Substitutions in a nanobody against an IclR family transcriptional regulator

The target was an IclR family transcriptional regulator from Alcaligenaceae, or possibly one domain of it.

Target sequence: MLHHNGPIRALLIVEALANSSEPLSLNELIHTTGIPKSSLIRHLHSLSQAEFIIRLPEQLGYTIGTRSLRLSANALHSTRFSRSARAILKKLVAKINESCNLTILAEDSVRYLVRVESDAPWSLQLYVQPNTPVPLHCTASGKLFLAHLALIEQKAYLHRLELKAFTKNSITDVSVLKTELETSKRQGFGIDNEEFVTGMAAIAVPIYDPKDSSKVLATVACHAVTARTSLSKLLSYRPVMAQAATEIATLLQS

Starting nanobody, numbered sequentially rather than by an antibody scheme: QVQLQESGGGLVQPGGSLRLSCAASGRLSNVVSVSWFRQAPGKEREFVATAFVDLEMTFYADSVQGRFTVSRDNAKNTVYLQMNSLKPEDTAVYYCAIEERLSRNKATQYWGQGTQVTVSS

All structures and binding outcomes described here came from computational prediction, not from measurement.

The first mutant of the starting nanobody combined F52L in CDR2 with R101Q, N105G and Q109L in CDR3. Phe52 had rested against the target's Phe166, Phe196 and Val197. Arg101 had contacted target Lys164 and hydrogen-bonded to the Ala165 backbone, Asn105 had held target Thr172 through packing and a backbone hydrogen bond, and Gln109 had grazed target Thr198. The set was predicted to impair binding severely, and the parent was kept. No reliable bound structure emerged, so the loss could not be traced to any one substitution.

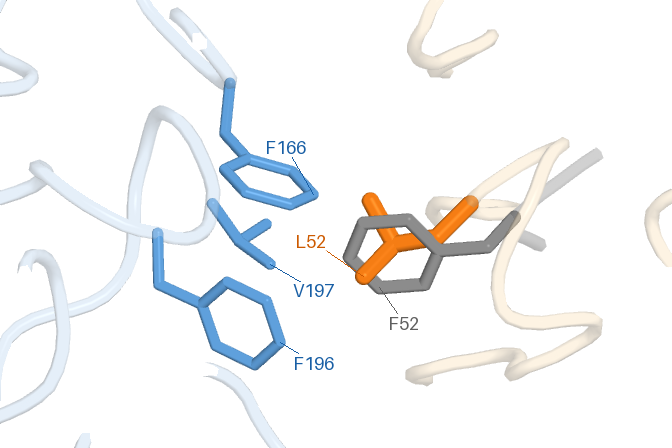
F52L beside target Phe166, Phe196 and Val197, with the old side chain in gray, the new one in orange and target residues in blue. In every panel, a dashed line is a polar contact in that particular model; the description keeps to bonds found in a majority of the models.

The second mutant paired F52I with E99N in CDR3, where Glu99 had hydrogen-bonded to target Thr198. This was predicted to improve binding, and it became the parent. Ile52 kept the phenylalanine's hydrophobic partners, and Asn99 kept the hydrogen bond. The nanobody's Phe37, Met57 and Tyr60 gained contacts with target Gly199, Leu126 and Tyr127, respectively, while its Phe47 left target Val197. A smaller hydrophobic group may have let the nanobody settle more closely, and a neutral amide is generally easier to bury than a carboxylate, but the two effects were not separated.

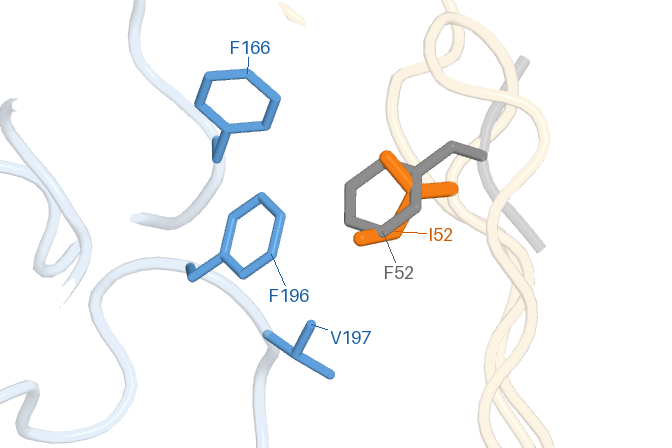
F52I with target Phe166, Phe196 and Val197.

Next came V32T in CDR1 and T58E in CDR2. Val32 had leaned on target Phe166, and Thr58 had formed a main-chain hydrogen bond with target Tyr127. The pair was expected to hurt and was dropped. Glu58 preserved the main-chain bond, but Thr32 traded nonpolar packing for a hydrogen bond to the backbone of target Phe166, and the nanobody's Leu55 lost touch with that residue. The new polar bond may have been poor compensation for hydrophobic cover around an aromatic ring.

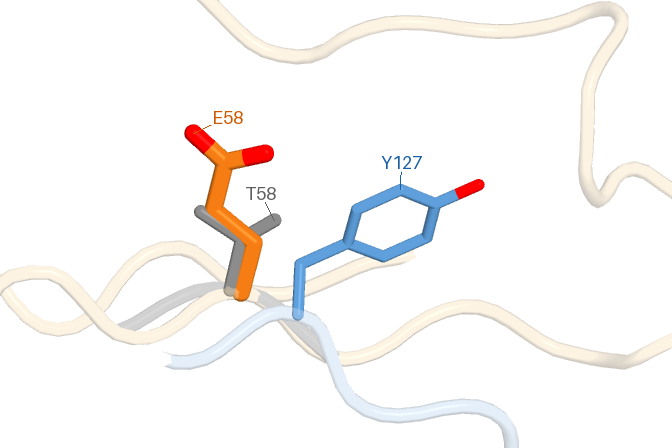
T58E with target Tyr127.

The fourth mutant carried D54E and L55I in CDR2. Asp54 had made no lasting contact, whereas Leu55 had touched target Phe166 and Phe196. Predicted affinity was essentially unchanged, so the parent stayed. The longer Glu54 formed a salt bridge with target Lys164, but Ile55 lay against target Thr132 instead of the aromatic rings. The framework also lost contacts with target Pro121, Tyr127 and Thr198, so gains and losses probably canceled.

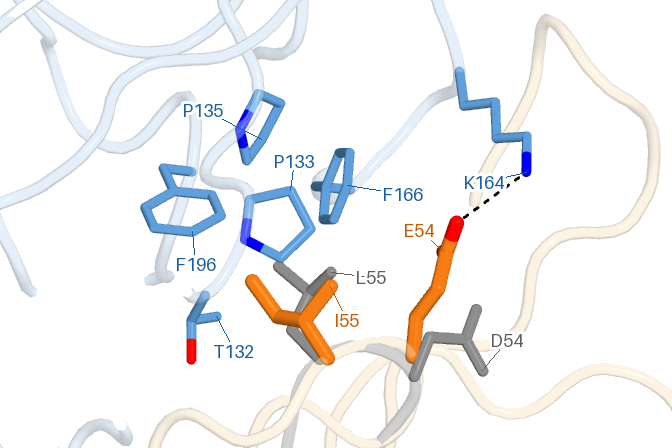
L55I and D54E among target Thr132, Pro135, Lys164, Phe166 and Phe196.

T50S in CDR2 was then tried with R101N. Thr50 had packed against target Val197, and Arg101 had bonded to the backbone of target Ala165 while lying near the like-charged Lys164. These substitutions were expected neither to help nor to hurt, and were not kept. Ser50, lacking a methyl group, only brushed target Val197. Asn101 retained the arginine's contacts without its charge, and the nanobody's Asp54 now paired with target Lys164. Better electrostatics may have offset poorer packing.

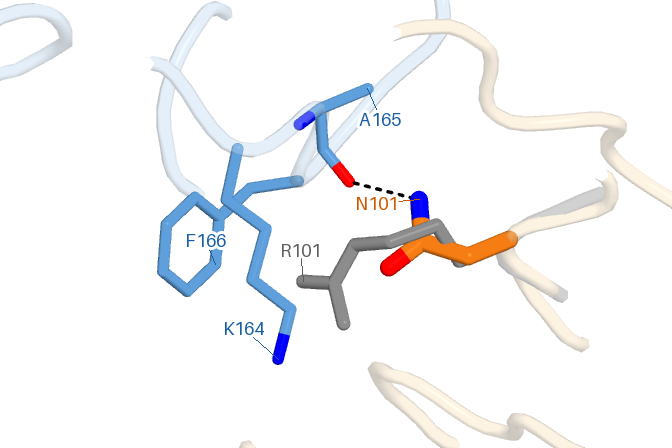
R101N with target Lys164, Ala165 and Phe166.

The sixth mutant revisited D54E, L55I and T58E and added E56P, also in CDR2. In the parent, Asp54 had no steady partner, Leu55 touched the target's aromatic pair, and Thr58 bonded to the target Tyr127 backbone. Glu56 had only skimmed target Tyr127, Val128 and Gln129. Together they were predicted to stabilize the complex, and all four were carried forward.

Glu54 bridged to target Lys164 and touched Phe166, Ile55 fitted against target Pro135, Phe166 and Phe196, and Pro56 met target Thr132. Glu58 kept the main-chain bond, although the nanobody's Ile52 lost target Phe166. Since D54E and L55I alone had been neutral, the gain apparently needed E56P, T58E or both. Proline restricts backbone motion and may have held the loop in a shape that suited its neighbors.

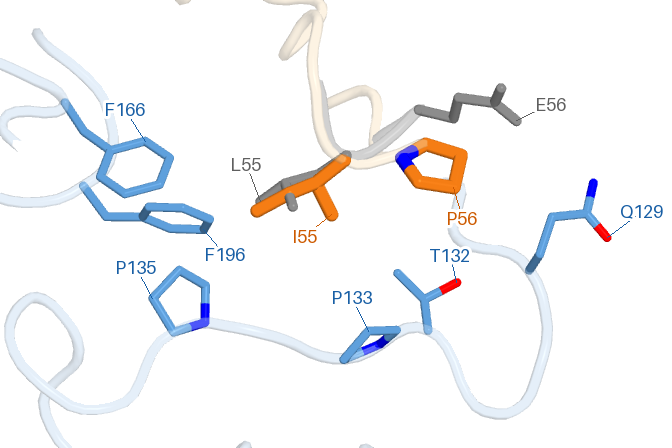
L55I and E56P with target Gln129, Thr132, Pro135, Phe166 and Phe196.

The seventh mutant combined the reversion I55L with R101Y and N105S. Ile55 had touched target Pro135, Phe166 and Phe196, Arg101 had engaged target Lys164 and Ala165, and Asn105 had lain against target Thr172. The combination was expected to reduce affinity and was discarded. Leu55 kept target Pro135 but exchanged the aromatic rings for Thr132. Tyr101 lost the hydrogen bond to target Ala165, as did the nanobody's Arg104, and Ser105 kept its backbone bond but not its packing. A looser hold on the target loop from Lys164 to Thr172 was a plausible cause.

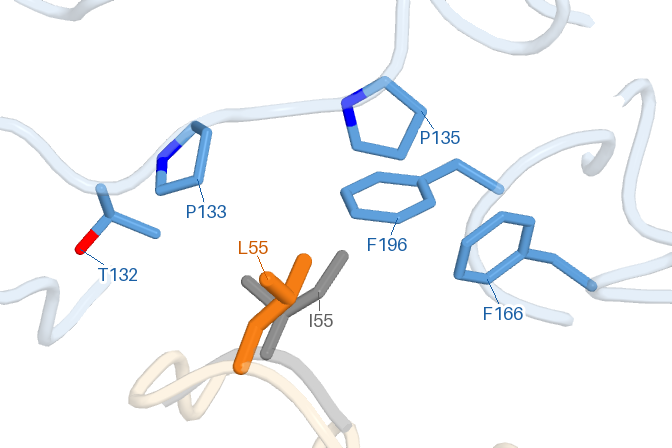
I55L with target Thr132, Pro133, Pro135, Phe166 and Phe196.

I55L appeared again alongside T50F, E58D and R101S. Besides Ile55's hydrophobic contacts, these positions had supplied Thr50's contact with target Val197, Glu58's main-chain bond to target Tyr127, and Arg101's hold on target Lys164 and Ala165. A large drop in affinity was predicted, and the parent stood. The complex could not be modelled with confidence. A phenyl ring might have crowded the space occupied by threonine, but that remained a guess.

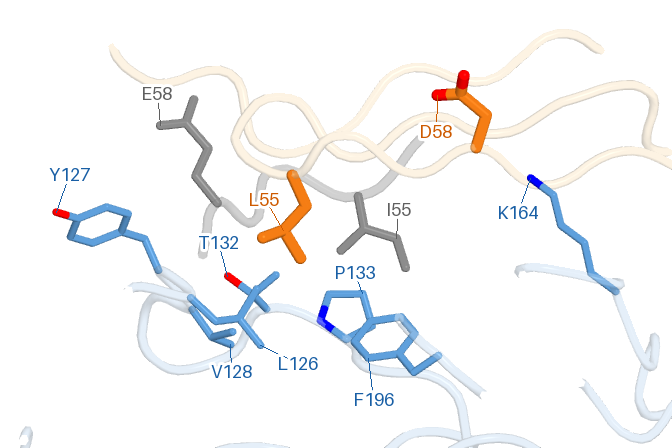
I55L and E58D with target Leu126, Tyr127, Thr132, Lys164 and Phe196.

The ninth mutant introduced two lysines, E58K and R101K, at positions that had bonded to the backbones of target Tyr127 and Ala165, respectively. It was predicted to destabilize the complex greatly and was set aside. Lys58 kept its main-chain bond, and Lys101 gained a salt bridge with target Glu162. However, both Lys101 and the nanobody's Arg104 lost their bonds to target Ala165, and Glu54 withdrew from target Phe166. The new ion pair seemingly could not replace these contacts, though the charge reversal at position 58 might also have contributed.

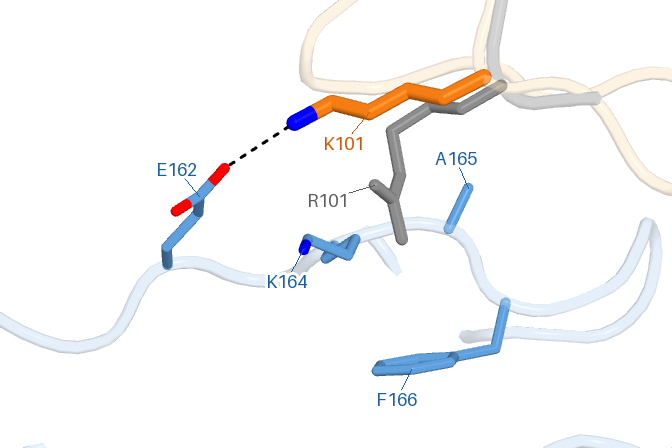
R101K with target Glu162, Lys164, Ala165 and Phe166.

I55V, P56S and N105G each made a side chain smaller. Ile55 had reached target Pro135 and the aromatic pair, Pro56 had met target Thr132, and Asn105 had held target Thr172. Binding was predicted to be impaired, so none was retained. Val55 still touched the rings but missed target Pro135, Ser56 left target Thr132, and Gly105 lost the hydrogen bond to target Thr172. Thinner packing and more flexible loops were likely explanations.

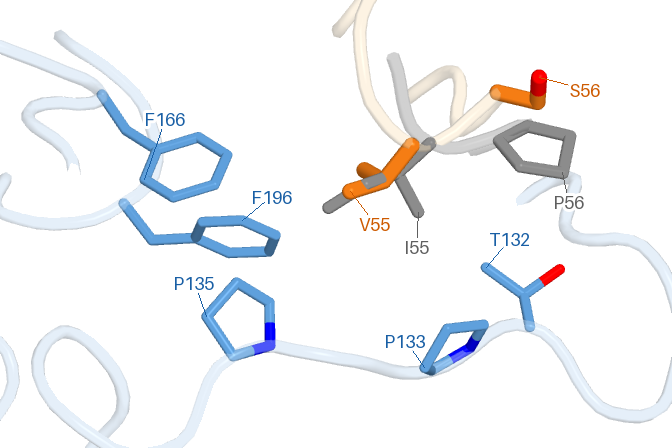
I55V and P56S with target Thr132, Pro135, Phe166 and Phe196.

The eleventh mutant contained E58A, F59I and R104H. Glu58 had bonded to the target Tyr127 backbone, and its CDR2 neighbor Phe59 had sat among target Leu124, Leu126, Val197 and Met200. In CDR3, Arg104 had touched target Glu162 and formed a main-chain bond with Ala165. The substitutions were expected to hurt badly, and the parent remained. Both main-chain bonds survived and Ile59 kept the same partners, although His104 lost target Glu162, and the nanobody's Glu54 and Met57 lost target Phe166 and Val134. These changes hardly explained so large an effect, but isoleucine may have filled the hydrophobic site less well than a ring.

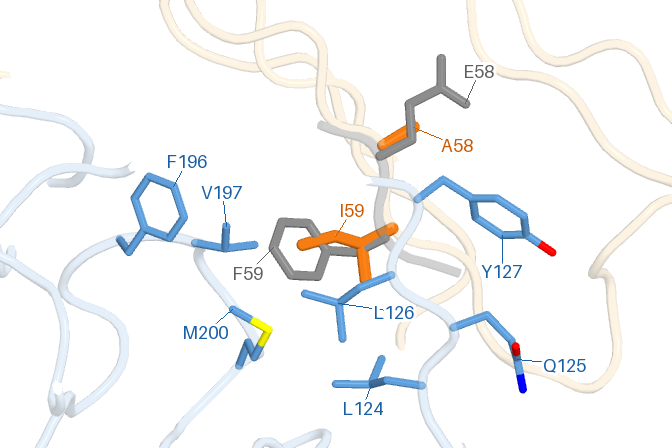
F59I and E58A with target Leu124, Leu126, Tyr127, Val197 and Met200.

The twelfth mutant altered CDR3 with R101Q, S103R and Q109L. Arg101 had bonded to target Ala165 close to the positive Lys164, Ser103 had lacked a steady partner, and Gln109 had hydrogen-bonded to target Thr198. This set was expected to enhance affinity and became the parent. Gln101 kept the hydrogen bond and nestled against target Lys164 and Ala165, while the nanobody's Val32 also reached that lysine. Arg103 found no stable contact, Leu109 scarcely met target Thr198, and the nanobody's Arg104 lost its contacts.

Removing charge repulsion while keeping the bond to target Ala165 was a plausible benefit, though R101N had done likewise in a mutant with no net gain. R101Q and Q109L had also appeared in the first mutant, so its poor prediction probably reflected F52L, N105G or the different background.

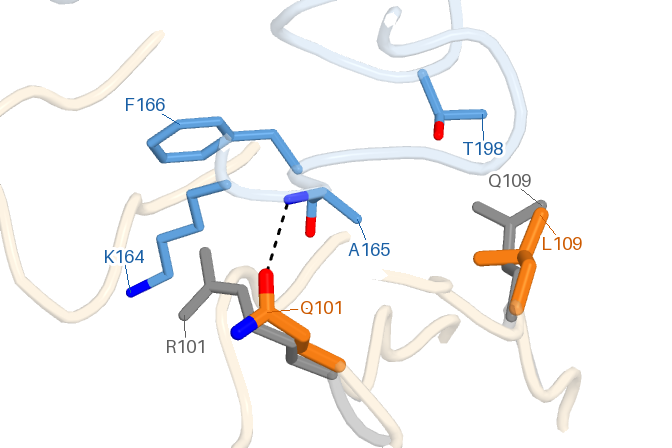
R101Q and Q109L with target Lys164, Ala165, Phe166 and Thr198.

E54W, E58F and N99T followed. Glu54 had formed the salt bridge with target Lys164, Glu58 the main-chain bond with target Tyr127, and Asn99 the hydrogen bond with target Thr198. The prediction was for sharply reduced affinity, and the parent was retained. Trp54 lay against target Pro135 and Phe166, while the nanobody's Ile55 shifted from those residues to target Thr132 and Pro133. Phe58 added packing with target Tyr127, but the salt bridge and the bond to target Thr198 disappeared. The tryptophan probably displaced a useful neighbor, at a cost compounded by the missing polar interactions.

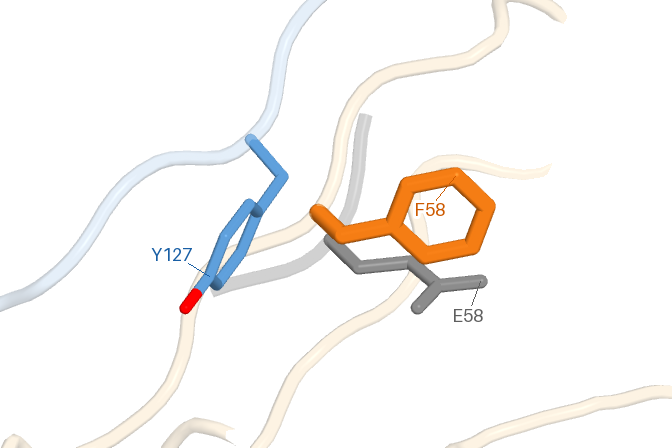
E58F with target Tyr127.

The fourteenth mutant combined P56F, F59Y and N105E. Pro56 had touched target Thr132, Asn105 had held target Thr172, and Phe59 had been surrounded by target Leu124, Leu126, Phe196, Val197 and Met200. This was predicted to destabilize the complex severely and was not pursued. No dependable bound arrangement was available to inspect. Burying a hydroxyl among nonpolar residues could have been costly, as could losing the proline's rigidity.

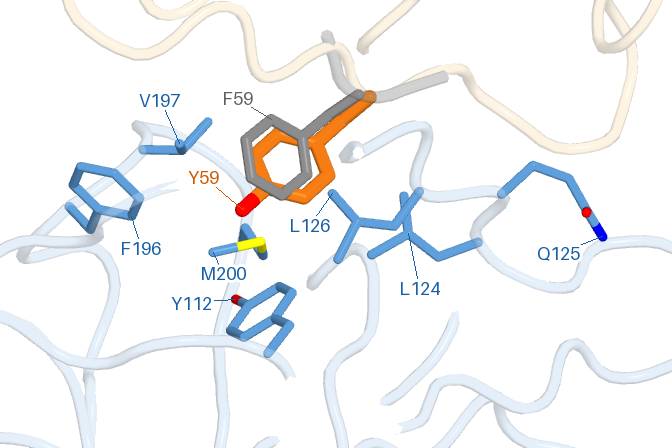
F59Y with target Tyr112, Leu124, Leu126, Phe196, Val197 and Met200.

I52M was tested with E58L. Ile52 had contacted target Phe196, and Glu58 had bonded to the target Tyr127 backbone. Little change in binding was predicted, leaving the parent in place. Met52 reached both target Phe166 and Phe196, and Leu58 kept the main-chain bond while adding side-chain contact with target Tyr127. The extra packing brought no evident benefit, and the result suggested that a negative charge at position 58 was not essential.

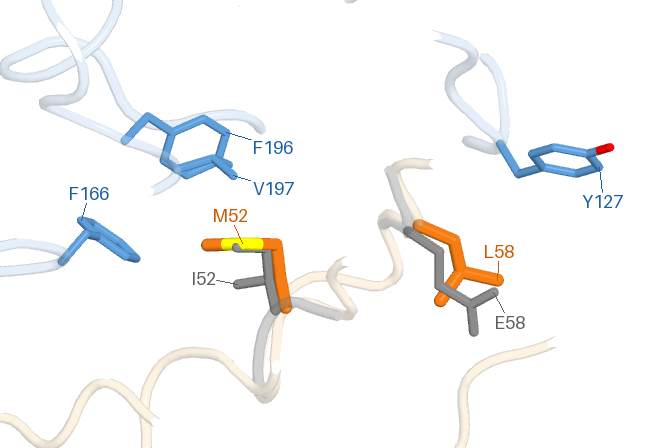
I52M and E58L with target Tyr127, Phe166, Phe196 and Val197.

The best design overall was the twelfth mutant, carrying F52I, D54E, L55I, E56P, T58E, E99N, R101Q, S103R and Q109L. It was predicted to bind far better than the starting nanobody, with a confidently modelled interface.

Final sequence: QVQLQESGGGLVQPGGSLRLSCAASGRLSNVVSVSWFRQAPGKEREFVATAIVEIPMEFYADSVQGRFTVSRDNAKNTVYLQMNSLKPEDTAVYYCAINEQLRRNKATLYWGQGTQVTVSS

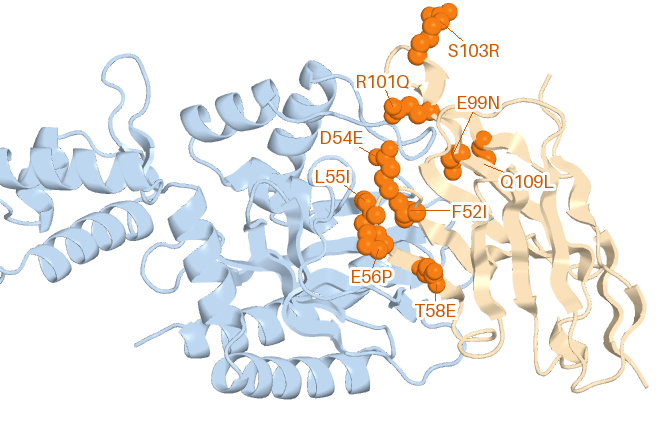
The final complex, with the target in pale blue, the nanobody in pale orange and side chains that differ from the start as orange spheres.

The predictions favored a hydrophobic CDR2 covering the target's nonpolar surface. Nanobody Phe59 sat among target Leu124, Leu126, Phe196, Val197 and Met200, with Met57 reaching target Tyr112, Val128 and Val134. Aliphatic side chains at 52 and 55 met target Phe196, next to a proline at 56, and Val32 in CDR1 covered target Phe166. Framework Phe37 and Phe47 extended the packing, while nanobody residues 58, 60, 62 and 63 formed main-chain bonds along the target segment from Pro121 to Tyr127.

Around this core, the favored nanobody residues were glutamates at 54 and 46 facing target Lys164 and Arg228, and neutral amides at 99, 101 and 105 beside target Thr198, Ala165 and Thr172. The predictions disfavored mutants that replaced Phe59, Pro56 or Asn105, made position 32 polar, put large rings at 50 or 54, or broke the bond between position 101 and target Ala165. Because substitutions were always tested in groups, each of these preferences remained an inference.